The target was an HNH domain-containing protein from Hahella, possibly a single domain of it.

Target sequence: MLDSERNYPRDIDGCQLCRRDVPSLTRHHLIPKTLHGKKNIRRQYDRDYLNKAIVWVCRPCHSFIHGLKSESELATYYNSLESLRALPEVQEFAQWLGSKPAGFSPKKKLRKKGG

Starting nanobody, numbered sequentially along the chain: QVQLQESGGGTVQPGGSLKLSCSAAPETASLIARMGWFRQAPGQEREFVAGIVLSVDYTYYADSVKGRFTISRDNAMNAVYLQMNSVKAEDTAVYYCAAALVVPNLSSEEGFDYWGQGTQVTVSS

A model of the two together, with the target as the first chain:
């Protein structure tokens, strides 16, 4: 794929979870944006970090991690690319999705929910 | 348990350069979210020098070293480096590598969980 057809930086080699080489990625803030105004978050992180700590993921992977974990859990326990990649559910989903063509988009949510 | 090994300390003339290294054991390196350098001069409290959040390559520095020191990483070697340029007498200190399993508290000692033994840097004419 040509660099001029991508909406993400040149040093990003496709989705950072499923690894597919796709033309369009979304920005996942490692500390979800809705929490940037919380006092405990602002005490722990400067605003420059909060705004710049982004990983690039395809829309299905982005939807999957938000369906899997709450924003509070993401901010507290899964606030790095490494911690997201270490989740068994993410590994399973990302490997499955990574076998699909770039244009493939799951039509249904692919996460477990209790109860 | 993360284990850190510093190297590269020594004596350097004012205005000179020195490169410090810190490596993590391969089996625990994947657990590390953030690494940094602190330093302690005799009679002083330990102070933050530089840090890097590994997953996003976000680097940050104490004001006293901005423009002179650069932190970088080598993922293949599980290593982080501190390139010290234009060194001054005030940079003389024991330099400590530190690692954190989580990102918060970017520049405080409390934000880092594991520490190296320290390596001496001496800036002298």
């Amino acid at each position: 794929m040509l660099d001029s057809e991508r909406n993400y930086p040149r040093d990003i080699d496709g989705c950072q979870l499923c690894r597919r080489d796709v033309p369009s990625l979304t920005r996942h803030h490692l500390i979800p944006k809705t929490l940037h105004g919380k006092k405990n978050i602002r005490r722990q992180y400067d605003r420059d970090y909060l705004n710049k700590a982004i990983v690039w993921v395809c829309r299905p992977c982005h939807s999957f991690i938000h369906g899997l974990k709450s924003e509070s859990e993401l901010a507290t326990y899964y606030n790095s690319l490494e911690s997201l990649r270490a989740l068994p559910e993410v590994q399973e989903f990302a490997q499955w999705l990574g076998s699909k063509p770039a244009g493939f988009s799951p039509k249904k949510k692919l996460r477990k929910k209790g109860g | 348990q993360v284990q850190l090994q510093e190297s590269g300390g020594g004596t350097v003339q004012p205005g000179g350069s020195l490169k410090l290294s810190c490596s993590a054991a391969p089996e625990t390196a994947s657990l590390i979210a953030r690494m940094g350098w602190f330093r302690q001069a005799p009679g002083q409290e330990r102070e933050f020098v530089a840090g890097i959040v590994l997953s996003v390559d976000y680097t940050y520095y104490a004001d006293s070293v901005k423009g002179r020191f650069t932190i970088s990483r080598d993922n293949a070697m599980n290593a982080v480096y501190l390139q010290m340029n234009s060194v001054k007498a005030e940079d003389t200190a024991v330099y400590y590598c530190a690692a954190a399993l989580v990102v918060p508290n970017l520049s405080s000692e409390e934000g880092f969980d594991y520490w190296g033994q320290g390596t001496q840097v001496t800036v002298s004419s």

All structures and binding outcomes here were predicted by computation, and none was measured.

The first variant, Y58R in the binder's CDR2, was a poorer predicted binder than the starting design. Y58 had hydrogen-bonded to target D48 and rested against target Y49, whereas with arginine the model could not place the nanobody reliably. A positive charge might seem a natural partner for an aspartate, but it apparently could not stand in for the flat ring and its hydroxyl.

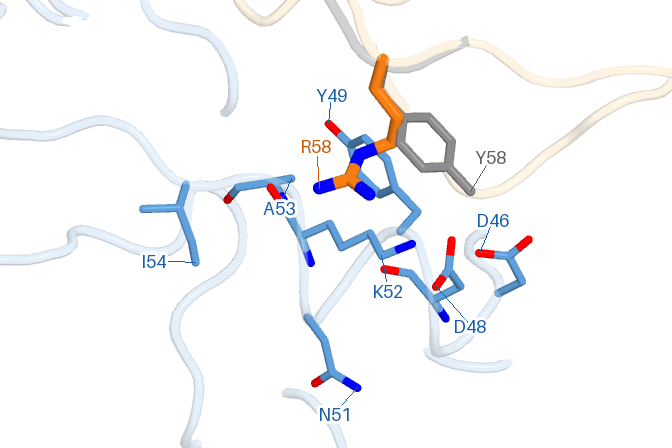
Y58R, overlaid on the earlier design's pose near target D48, Y49 and K52, with the old side chain in gray, the new one in orange and target residues in blue. Throughout, dashed lines are the polar contacts of just the one model drawn; only those that persist from model to model count as bonds in the text.

L101F, in CDR3, made the nanobody more likely to bind, by the model. Neither leucine nor phenylalanine kept a consistent contact with the target, so the contacts did not explain the gain. The larger ring may have supported the shape of the loop. L101F was carried forward in the best design so far.

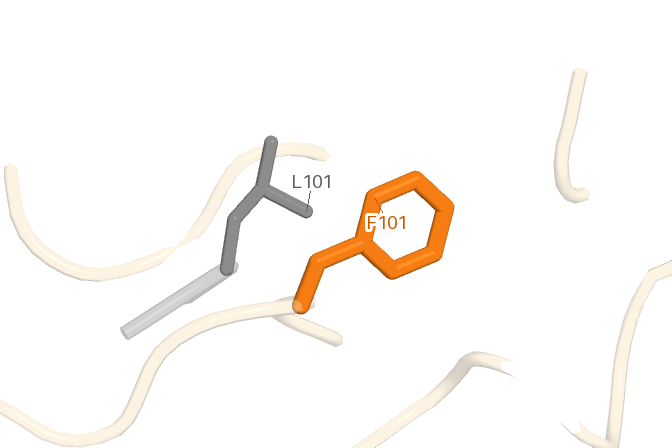
L101F, with no target residue close enough to be drawn.

S55Y, in CDR2, gave a far poorer predicted binder. The binder's small S55 had sat against target L81, and with tyrosine there the model found no convincing complex. A bulky aromatic ring probably needed more room than this spot offered.

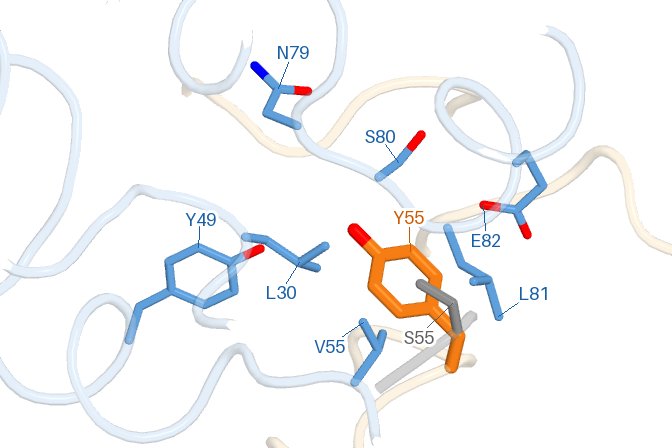
S55Y among target L30, Y49, L81 and E82.

With S55K at the same position, the nanobody was far less likely to bind, by the model. The serine's fit against target L81 gave way to an uncertain placement of the whole binder. Although the acidic target E82 lay nearby, any attraction to it seemed insufficient to pay for putting a long, charged side chain beside a leucine.

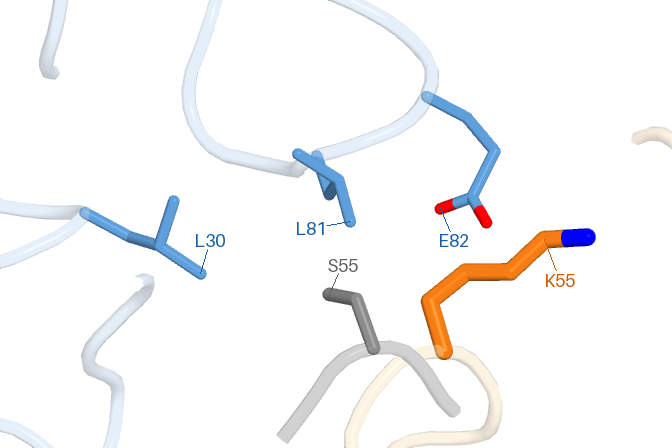
S55K beside target L30, L81 and E82.

The pair S55T/F101V produced a far poorer predicted binder. Before, binder S55 had touched target L81 and F101 had no regular partner on the target; afterward, no reliable binding mode emerged. Threonine keeps a hydroxyl but adds a methyl branch, while valine removes the ring at 101. Either change, or both, could have been responsible.

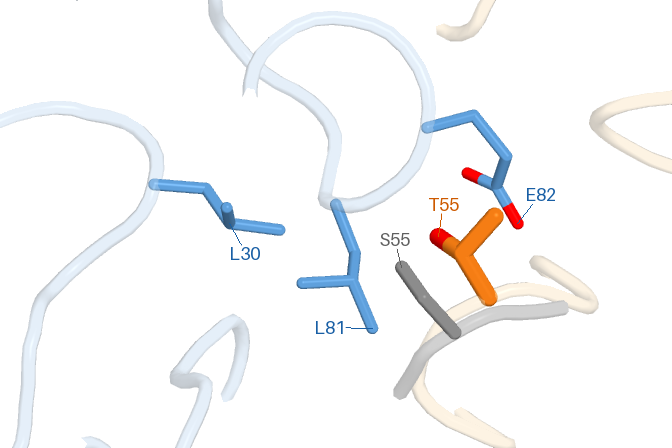
The S55T change beside target L30, L81 and E82.

Y58L left the nanobody far less likely to bind, by the model. In the best design so far, Y58 lay against target D48, Y49 and K52 and hydrogen-bonded to D48. With leucine, which has neither a flat face nor a hydrogen-bonding group, the model could not settle on a complex. Hydrophobicity alone seemed a poor match for this partly charged surface.

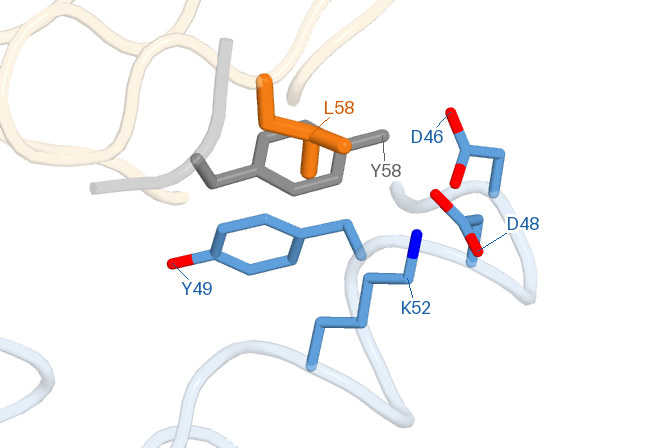
Y58L near target D46, D48, Y49 and K52.

L31Y, in CDR1, was about as likely to bind as the best design so far, by the model. The binder's L31 had made no lasting contact, while tyrosine reached target A86 on a helix. Touching this small side chain evidently added little, and the change was not kept.

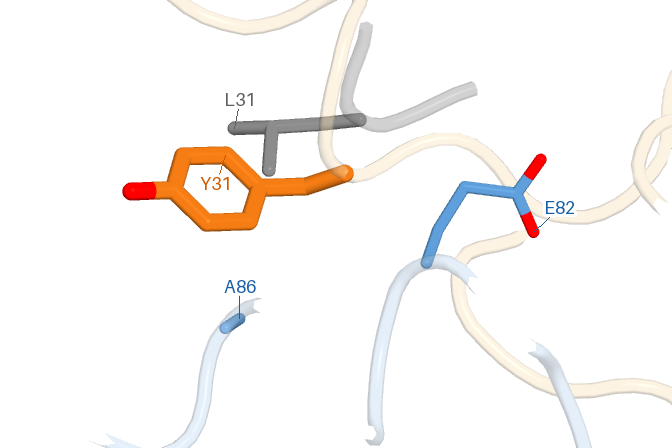
L31Y near target E82 and A86.

A poorer predicted binder came from I32V/S55N. In CDR1, valine only grazed target E82, as isoleucine had. Asparagine at binder position 55 kept the contact with target L81 and also met E82, forming a hydrogen bond to it. Thus a fairly small polar residue could be accommodated, but the added bond did not make the pair an improvement. The cost could not be assigned to either change alone.

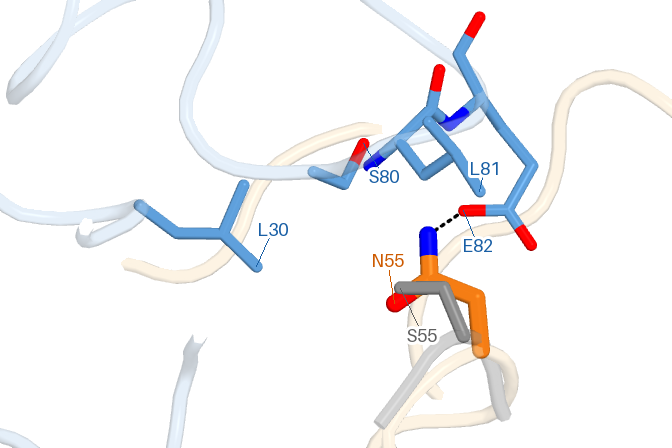
The S55N change among target L30, S80, L81 and E82.

F101R made the nanobody less likely to bind, by the model. Like the phenylalanine, the arginine had no persistent contact with the target, leaving the loss unexplained at the interface. That phenylalanine had outperformed both leucine and arginine suggested a role for its ring within the nanobody itself.

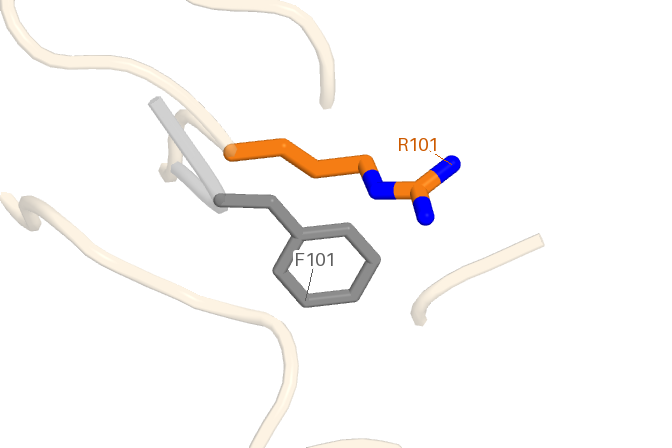
F101R, with no target residue near enough to appear.

S30N, in CDR1, was neither a better nor a poorer predicted binder. Serine and asparagine each only brushed target E82. Exchanging small polar residues at the fringe of the interface seemed to matter little, and the binder kept S30.

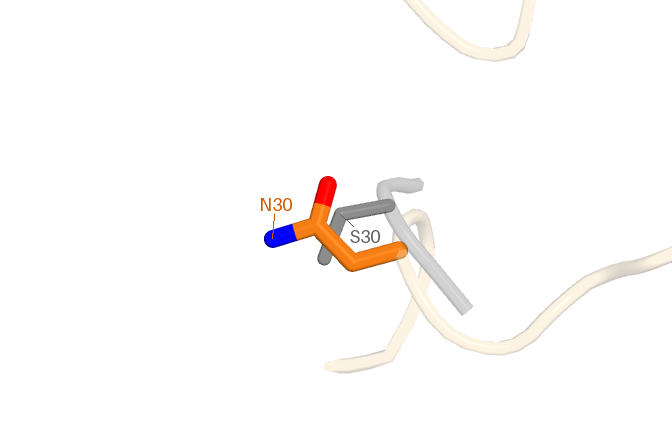
S30N, shown without target residues because none lies close enough.

A33K, also in CDR1, yielded a poorer predicted binder. The binder's A33 had been in faint contact with target S80 and E82, and with lysine the nanobody's position became uncertain. As with S55K, placing a positive charge near E82 did not help, possibly because the long side chain crowded the neighboring residues.

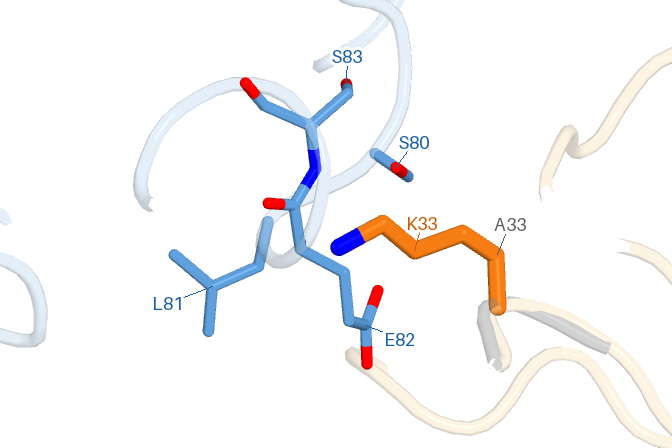
A33K, overlaid on the earlier design's pose near target S80, L81, E82 and S83.

V56A, in CDR2, was far less likely to bind, by the model. Binder V56 had nestled against target A53, and trimming it to alanine left no dependable complex. The valine's methyl groups probably filled a hydrophobic space that alanine was too short to occupy.

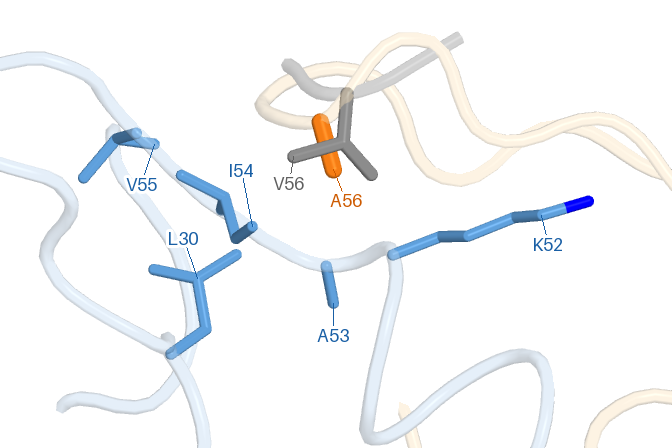
V56A near target L30, K52, A53, I54 and V55.

P104R, in CDR3, gave a far better predicted binder. Proline had pressed against target Y45, whereas arginine only skimmed Q44 and Y45. The new contacts came from its neighbors: binder N105 settled against target Q44, and the backbone of binder L106 formed a hydrogen bond with the backbone of Q44. Proline restricts the shape of a chain, so removing it may have let the loop fit the target more closely. The arginine's own contacts offered little explanation. P104R joined L101F in the best design so far.

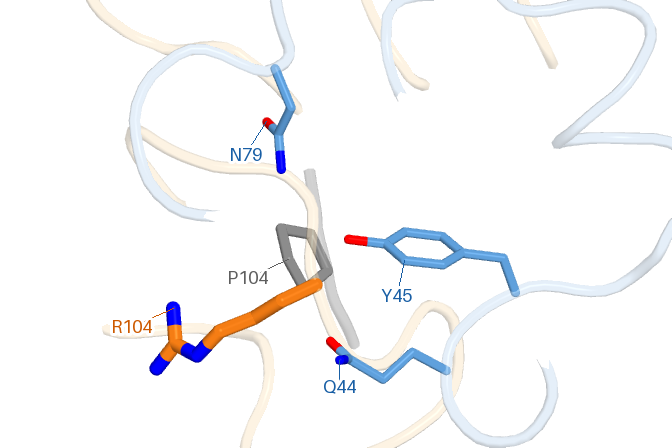
P104R near target Q44, Y45 and N79.

With F101L/L106I, the nanobody became less likely to bind, by the model. Binder position 101 was at the edge of contact with target S80 both before and after. I106 retained the backbone hydrogen bond to target Q44 and the contacts with Y45 and Y49 that L106 had made, so the contacts did not account for the loss. Undoing the earlier L101F gain was a plausible cause, but a cost from isoleucine's different branching could not be excluded.

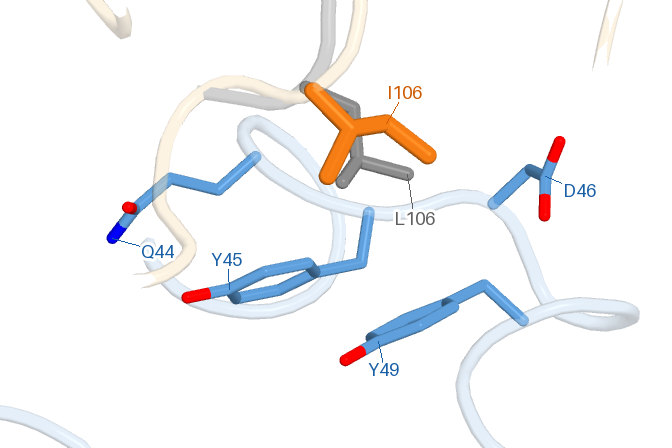
The L106I change beside target Q44, Y45, D46 and Y49.

S30L/Y58W resulted in a far poorer predicted binder. Leucine at binder position 30 stayed as marginal to target E82 as serine had been. Y58 had by now been hydrogen-bonding to target D46 as well as D48. Tryptophan kept a bond to D48 and lay against D46 and Y49, but gave up the bond to D46 and the close fit with D48 and K52. In CDR3, the N105 contact and the L106 backbone bond with target Q44 also disappeared. The larger ring may have shifted the binder, although its effect was not separated from that of S30L.

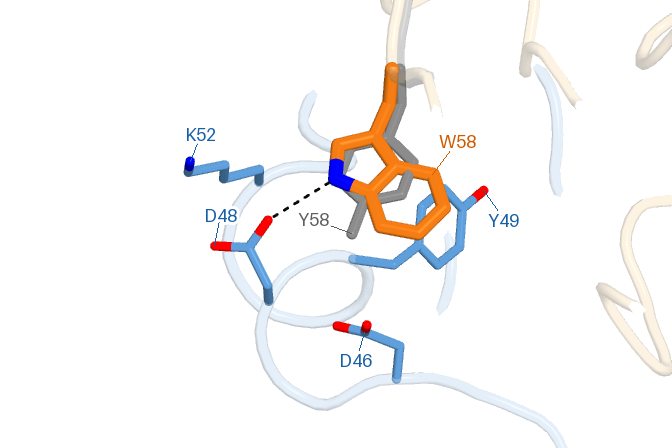
The Y58W change among target D46, D48, Y49 and K52.

V56I left the nanobody about equally likely to bind, by the model. Isoleucine kept the contact with target A53 and extended to target L30. Meanwhile, binder Y58 gained a hydrogen bond to the backbone of target Y49, and binder S55 lost one to the backbone of target L81. These shifts may have offset each other. Position 56 thus tolerated slight growth much better than it had tolerated shrinkage, and valine was retained.

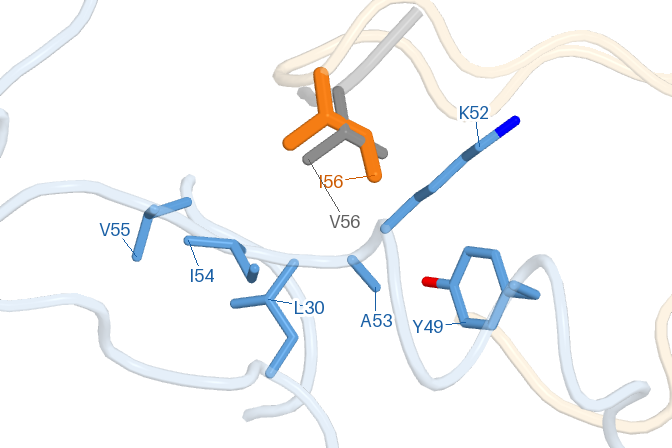
V56I near target L30, Y49, K52 and A53.

S55I was a far poorer predicted binder. The binder's serine had both touched target L81 and hydrogen-bonded to its backbone, while the isoleucine variant could not be positioned with confidence. A hydrophobic residue might look suited to a neighboring leucine, but this spot appeared to call for a very small polar one. Every replacement tried here had been larger than serine.

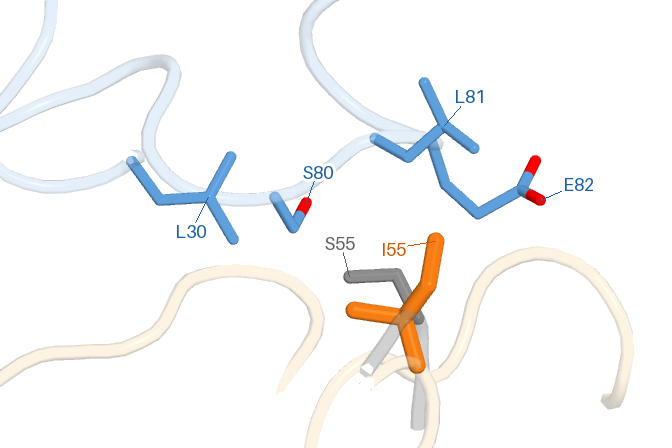
S55I beside target L30, S80, L81 and E82.

V53L, in CDR2, made the nanobody far less likely to bind, by the model. Leucine still lay against target Y49, as valine had, and binder Y58 gained a hydrogen bond to the Y49 backbone. However, binder S55 lost its bond to the backbone of target L81, V56 left target A53, and L106 lost its backbone bond with target Q44. The longer side chain may have acted as a wedge, keeping its own contact while displacing others across CDR2 and CDR3.

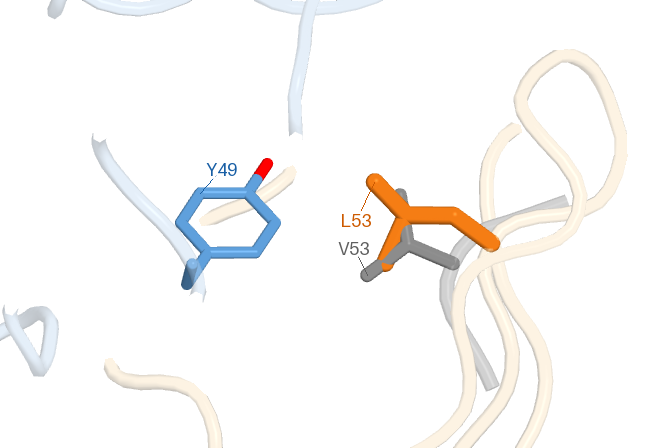
V53L beside target Y49.

R34A/S107G produced a better predicted binder. Neither position 34 in CDR1 nor position 107 in CDR3 held a consistent contact with the target, before or after, so the contacts gave no reason for the gain. Removing a bulky charged group or giving the loop a flexible glycine might have helped indirectly, but neither change was tried alone. Both were carried forward.

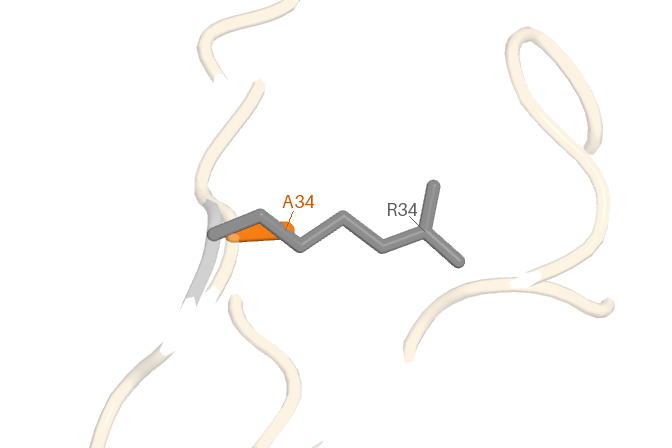
The R34A change, with no target residue close enough to be drawn.

The best design overall carried R34A/L101F/P104R/S107G. It was a far better predicted binder than the starting nanobody, and its interface was modeled with confidence.

Final sequence: QVQLQESGGGTVQPGGSLKLSCSAAPETASLIAAMGWFRQAPGQEREFVAGIVLSVDYTYYADSVKGRFTISRDNAMNAVYLQMNSVKAEDTAVYYCAAAFVVRNLGSEEGFDYWGQGTQVTVSS

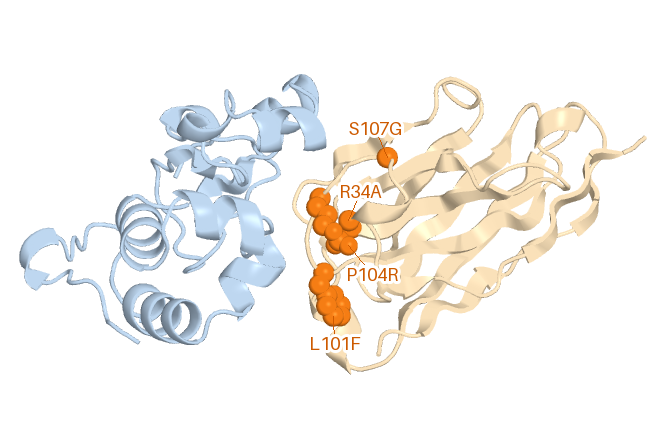
The whole final complex, with the target in pale blue, the binder in pale orange and the side chains that differ from the start as orange spheres.

For this target, the predictions favored a closely fitted CDR2 and a CDR3 that approached through its backbone. Target Y49 was the hub, contacted by binder V53, Y58, V103 and L106. In CDR2, the model preferred a compact valine at 53 and a branched hydrophobic residue, valine or isoleucine, at 56 against target A53. It favored serine at 55, small enough to sit against target L81 while hydrogen-bonding to its backbone and to E82. At 58 it favored tyrosine, which combined contact with target D48, Y49 and K52 with a hydrogen bond to D48.

In CDR3, the final model had backbone hydrogen bonds linking binder V103 to target Y45 and N79, and binder N105 and L106 to target Q44, with the hydrophobic L106 side chain against Y45 and Y49. The predictions favored arginine over proline at 104, phenylalanine at 101, and alanine at 34 together with glycine at 107, although none of these residues made a substantial contact of its own. They argued against enlarging binder position 53 or 55, shrinking 56, replacing Y58, or putting lysine at 33 or 55 near target E82. Extra contacts alone did not improve predicted binding, and the changes the model favored left the central side chains intact while altering the loops around them.